Nanobody mutations at a helical site on protein phosphatase 5

The target is an arthropod serine/threonine-protein phosphatase 5, possibly just one domain of it, and the binder is a 126-residue nanobody.

Target sequence: MSTSTTAPAPAKPAPVEVSTEVKEKAEKLKAEANEHFKNQAYDKAIDLYTAAIEINPNPIYYANRSFAYFKIESIGYALNDASKAIELDRTYTKAYYRRAAAYMSLGKFKLALRDYEAVYKVKPNDVDAKTKYTECNKIVKRLAFEKAISVDSKSVAESINFDSMSIEDEYSGPSLENDKVTLKFMLDLMETYKAQGKLHRKYAYKILMDIKALFMTQDSLIHISVEDEAKFTVRRHSRSILRSDEHIQTERTTLD

Starting nanobody: EVQLVESGGGLVQPGGSLRLSCAASGFSLNDPIPIHWVRRAPGKGEELVARIYAKVDSTYYADSVKGRFTISADISKNTAYLQMNSLRVEDTAVYYCARRGPGGPGPSGLRGLAHWGQGTLVTVSS

Numbering runs sequentially along each chain, not by an antibody scheme. The site is a helical surface where the target's acidic E32, D47 and E54 lie among nonpolar L29, L48, A51 and I55, with K25, T50, R65, Y69 and Y77 nearby. All structures here are predicted, and every binding outcome is computed from them rather than measured. Each step is compared with the working design, meaning the best one so far.

1. Does the P32->F + Y53->R + S58->R variant bind more tightly or more loosely than the starting nanobody? Far more loosely, by prediction. Originally, binder P32 rests on target D47 and L48, binder Y53 covers target T50, A51 and E54, and binder S58 hydrogen-bonds to target E54. The variant cannot be placed reliably, so its contacts are unknown and no single mutation can be blamed.

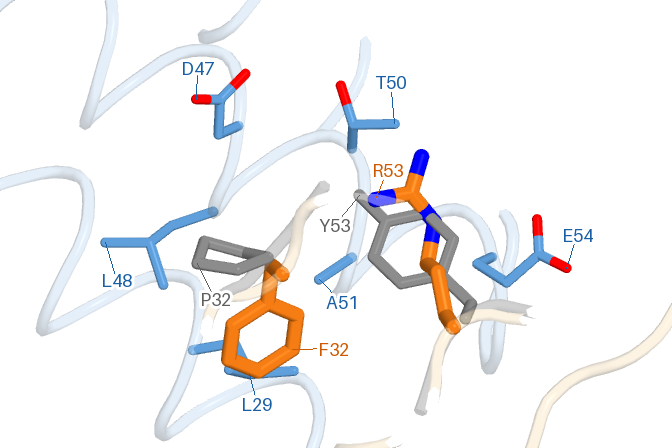
Y53->R and P32->F on the earlier pose near target D47, L48, A51 and E54, with old side chains gray, new ones orange and target residues blue. Throughout, dashed lines are the polar contacts of just the one model drawn; only those that persist from model to model count as bonds in the text.

2. Is the P32->H variant a stronger binder than the working design? No, it is predicted to be much weaker. The compact proline in CDR1 fits against target D47 and L48, whereas histidine yields no dependable bound structure. Its larger ring may not fit, or the loop may need proline's rigidity.

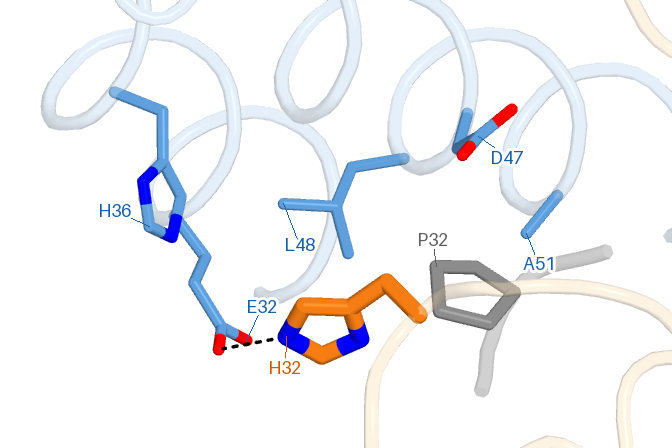
P32->H beside target E32, H36, D47, L48 and A51.

3. Could P105->I weaken the interaction? Unlikely; predicted binding stays similar. In CDR3, proline touches target Y77, while isoleucine also reaches target Y69 and I72. Elsewhere, binder K55 gains a salt bridge to target E32. The added contacts bring no clear benefit, and proline stays.

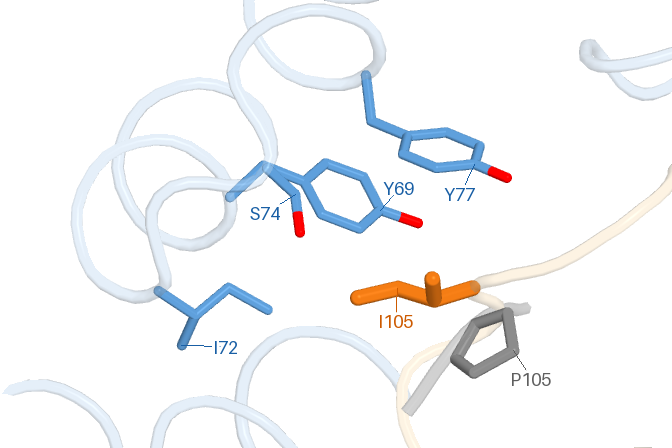
P105->I near target Y69, I72, S74 and Y77.

4. Would P107->D disrupt binding? No, it enhances predicted binding and joins the working design. This CDR3 proline only grazes target T50 and E54, and aspartate makes no lasting contact. However, the backbone of neighboring binder G106 gains a hydrogen bond to target Y69, so removing proline's constraint may let the loop settle more favorably.

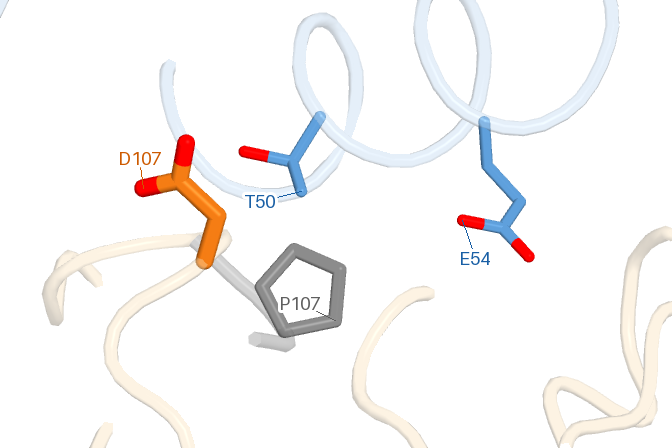
P107->D with target T50 and E54.

5. Does S58->Y + R100->H + P105->F compromise recognition of the target? Yes, severely, in the prediction. Binder position 58 trades its hydrogen bond to target E54 for packing against target V22 and I55. In CDR3, histidine loses the salt bridge from R100 to target D47, and F105 only brushes target Y77. A shorter, mostly neutral histidine is a poor substitute for arginine, which may contribute, but its effect is not isolated.

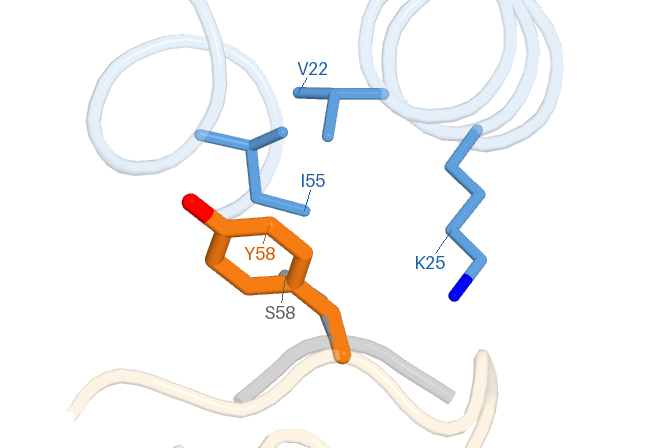
S58->Y near target V22, K25 and I55, with the old binder laid onto the new pose.

6. If Y53->L + R100->P + G103->R were made, would binding suffer? Yes, modelled binding suffers greatly. Leucine keeps the tyrosine's packing against target A51 and E54, but CDR3 loses both the R100 salt bridge and the G103 backbone hydrogen bond to target D47. The new arginine merely skims the surface, and the binder shifts. A loosened hold on target D47 is a plausible cause.

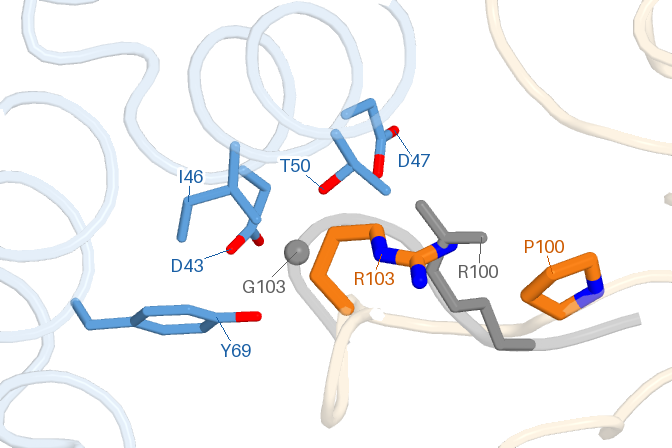
G103->R and R100->P near target D43, I46, D47, T50 and Y69.

7. Does Y53->T + V56->A + G103->D make binding tighter or looser? Much looser, the prediction says. Beforehand, binder Y53 and V56 in CDR2 together cover target A51, E54 and I55, and the binder's G103 backbone bonds to target D47. No trustworthy pose emerges afterward. Smaller side chains could strip away packing, while the new aspartate could repel target D47.

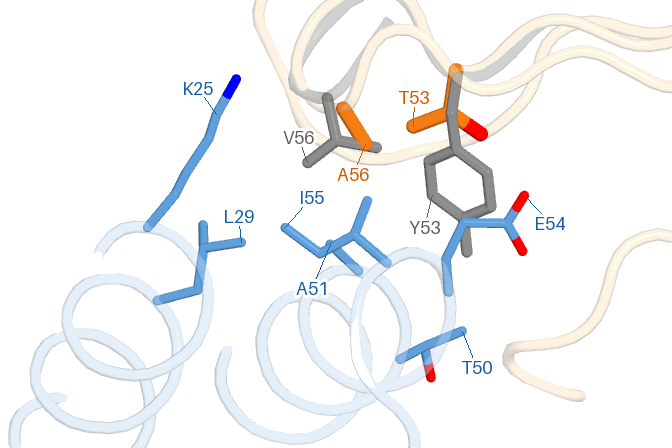
V56->A and Y53->T on the earlier pose, near target K25, L29, A51, E54 and I55.

8. Is the R51->S + R100->G + G103->R variant a stronger binder? No, it is computed to be far weaker. The mutations remove the salt bridges from binder R51 to target E54 and from binder R100 to target D47, and replace the glycine whose backbone also holds that aspartate. The new arginine apparently cannot compensate, though the variant's position is too uncertain to show why.

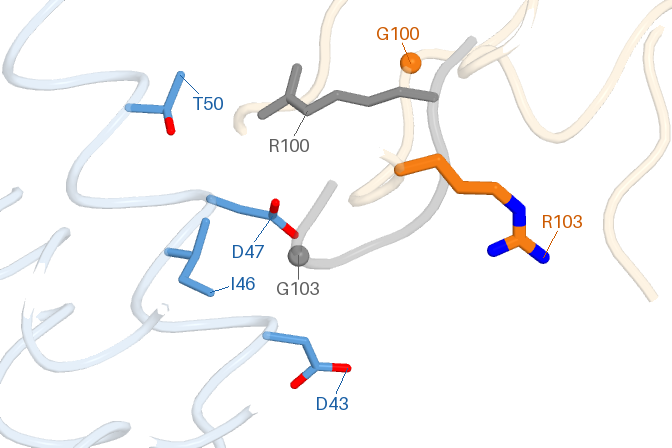
G103->R and R100->G on the earlier pose, near target D43, I46, D47 and T50.

9. Could S58->V weaken the interaction? Unlikely; it is predicted to strengthen it, and valine is carried forward. This CDR2 position gives up a hydrogen bond to target E54 and settles against target I55, a natural partner for a small nonpolar side chain. Binder Y53 now bonds to target E54 and touches I55, and binder K55 pairs with target E32. These gains seem to outweigh the losses, which include the salt bridge from binder R51 to target E54.

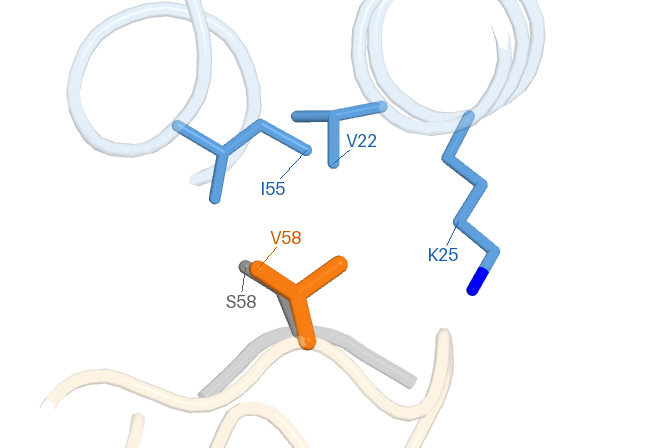
S58->V near target V22, K25 and I55, with the old binder laid onto the new pose.

10. Would R100->A + D107->F + L110->I disrupt binding? No, predicted binding improves, and all three mutations enter the working design. Binder R100, by now paired with target E54, loses that salt bridge, and position 110 has no stable contact before or after. Where binder D107 hardly reaches target E54, phenylalanine lies against target D47 and T50 and bonds to E54 through its backbone. Binder S108 also gains hydrogen bonds to that glutamate. This network may replace the arginine's contribution, although the step cannot divide the credit.

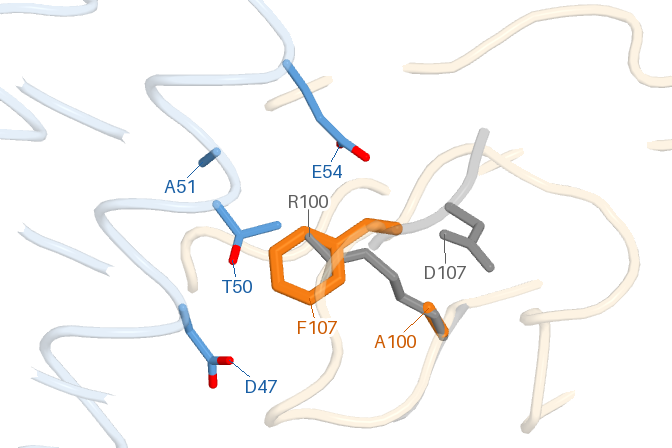
D107->F and R100->A near target D47, T50, A51 and E54, with the old binder laid onto the new pose.

11. Does V58->L + F107->N + S108->D compromise recognition? Yes, predicted recognition falls sharply. The original residues engage target I55, D47, T50 and E54, and the variant has no reliable placement. Asparagine lacks the ring's broad packing surface, and aspartate would put a negative charge beside target E54. Either could hurt, as could the longer leucine.

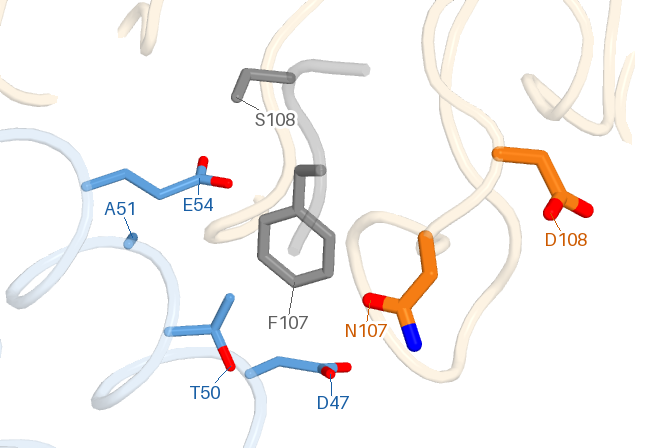
F107->N and S108->D on the earlier pose, near target D47, T50, A51 and E54.

12. If V56->P were made, would binding suffer? Yes, it is expected to suffer badly. Binder V56 now nestles against target K25 and L29, with a backbone hydrogen bond to that lysine. Proline restricts backbone angles and may distort this part of CDR2, but there is no convincing bound structure to confirm it.

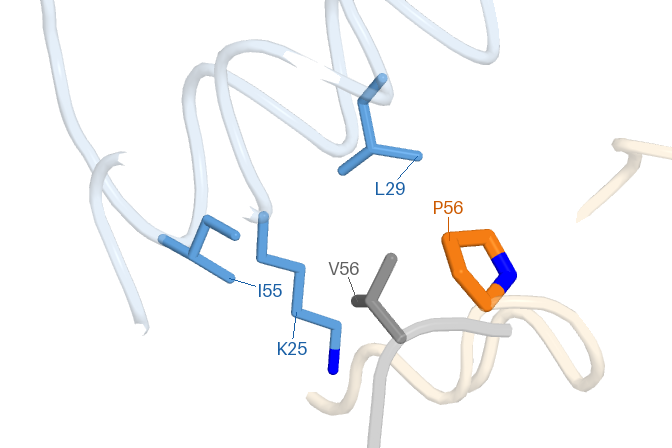
V56->P beside target K25, L29 and I55.

13. Does the K55->R variant bind more tightly or more loosely? Neither; it is predicted to bind about as well, so lysine stays. Both side chains form a salt bridge with target E32 and lean on target L48, while lysine also touches target L29. A positive charge on a long, flexible stem appears to serve in either form.

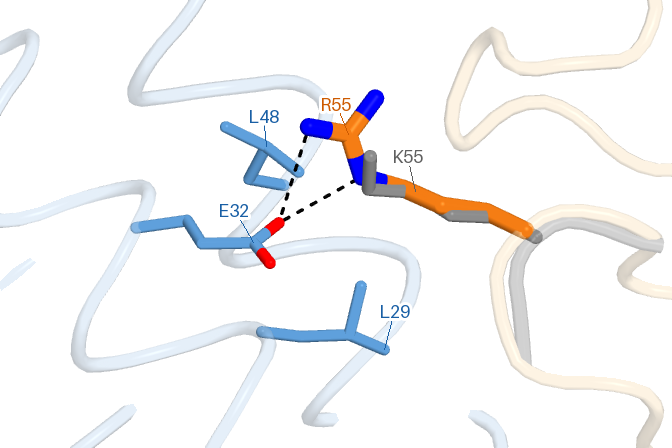
K55->R with target L29, E32 and L48.

14. Is the G106->Y variant a stronger binder? No, it is computed to be about equivalent, and glycine is kept. Either residue at this CDR3 position makes only glancing contact with target T50 and E54. There seems to be room for a ring but little for it to grip.

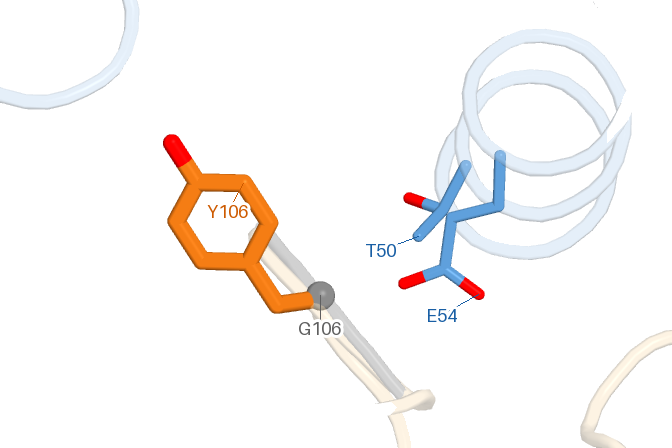
G106->Y near target T50 and E54.

15. Could V56->W weaken the interaction? Yes, the prediction is a large loss. Valine fits against target K25 and L29, whereas tryptophan leaves the binder without a credible pose. The bulky indole may crowd the helix. Together with the proline result, this suggests that nonpolar character alone is not enough here, and that size and shape matter.

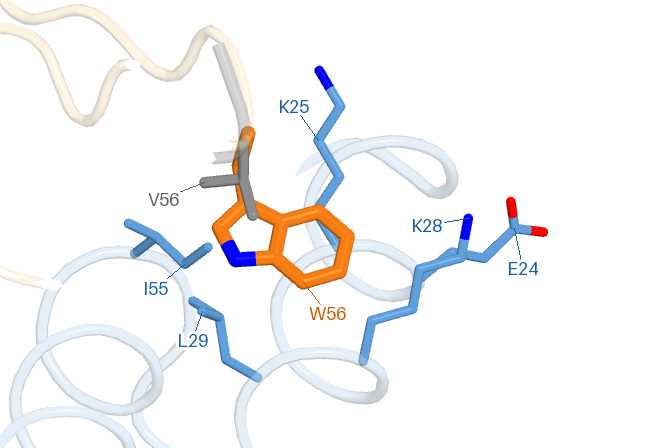
V56->W on the earlier pose, near target E24, K25, K28, L29 and I55.

16. Would K55->H + P102->N + G104->W disrupt binding? Yes, modelled binding is heavily disrupted. In the working design, K55 pairs with target E32, P102 scarcely meets target D47, and the G104 backbone bonds to target T50 and Y69. The variant's contacts cannot be determined. Histidine probably weakens the charge pairing, and tryptophan may block the loop's close approach, but neither is tested alone.

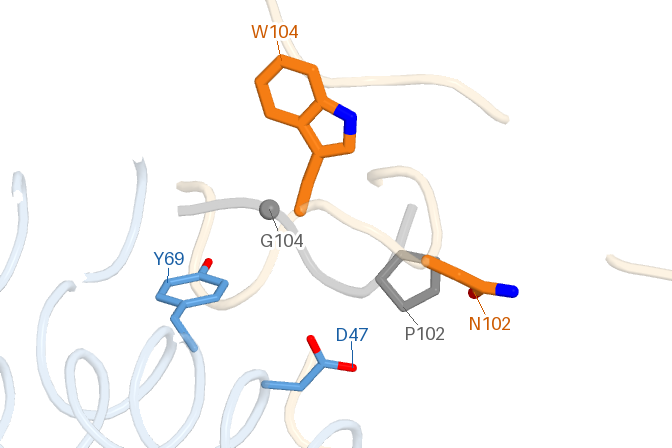
G104->W and P102->N on the earlier pose, near target D47 and Y69.

17. Does F107->D compromise recognition? Yes, predicted recognition is far poorer. Phenylalanine's contacts with target D47, T50 and E54 disappear, and aspartate finds no steady partner. The binder shifts, regaining some earlier contacts while its Y53 and Y60 leave target I55. Aspartate outdoes proline in step 4, but with binder R100 present. With alanine there, the ring appears essential, and an acid is probably ill suited to the acidic surface it covers.

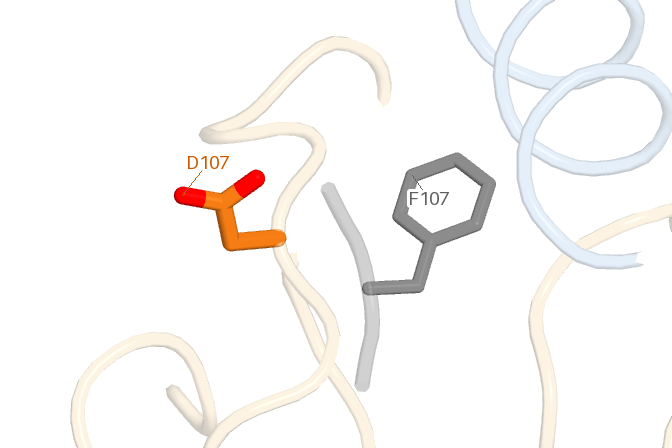
F107->D, with the old binder laid onto the new pose and no target residue near enough to draw.

The best design overall comes from step 10 and is predicted to bind far better than the starting nanobody. It carries S58->V + R100->A + P107->F + L110->I, and its interface is modelled with confidence.

Final nanobody: EVQLVESGGGLVQPGGSLRLSCAASGFSLNDPIPIHWVRRAPGKGEELVARIYAKVDVTYYADSVKGRFTISADISKNTAYLQMNSLRVEDTAVYYCARAGPGGPGFSGIRGLAHWGQGTLVTVSS

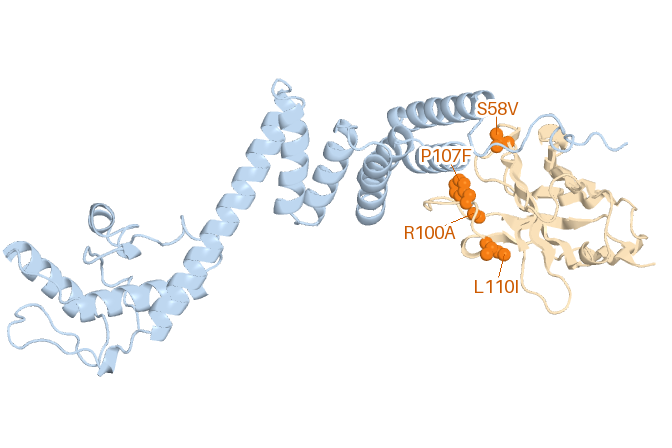
The final complex, with the target pale blue, the binder pale orange and side chains that differ from the start as orange spheres.

What does this target want from a binder? In CDR1 and CDR2, the predictions favor close packing supported by a few polar contacts. Binder P32 sits on target D47 and L48, and binder V56 on target K25 and L29. Binder Y53, V58 and Y60 gather around target I55, with valine preferred to serine at 58 and Y53 also bonding to target E54. Binder position 55 is suited by lysine or arginine facing target E32.

In CDR3, the predictions favor glycines at 103 and 104, whose backbones reach target D47, T50 and Y69, although these are only ever mutated alongside other residues. They also favor an aromatic ring at 107 against target D47 and T50, and a small hydrogen-bonding residue at 108 beside target E54. With that arrangement, binder R100 is dispensable. Binder position 105 accepts proline or isoleucine against target Y77, and 106 tolerates tyrosine without gain.

The predictions argue against a larger ring at binder position 32, proline or great bulk at 56, and trading F107 for an acid. Less certainly, they discourage large or charged replacements for the binder's G103 and G104, and a negative charge at 108.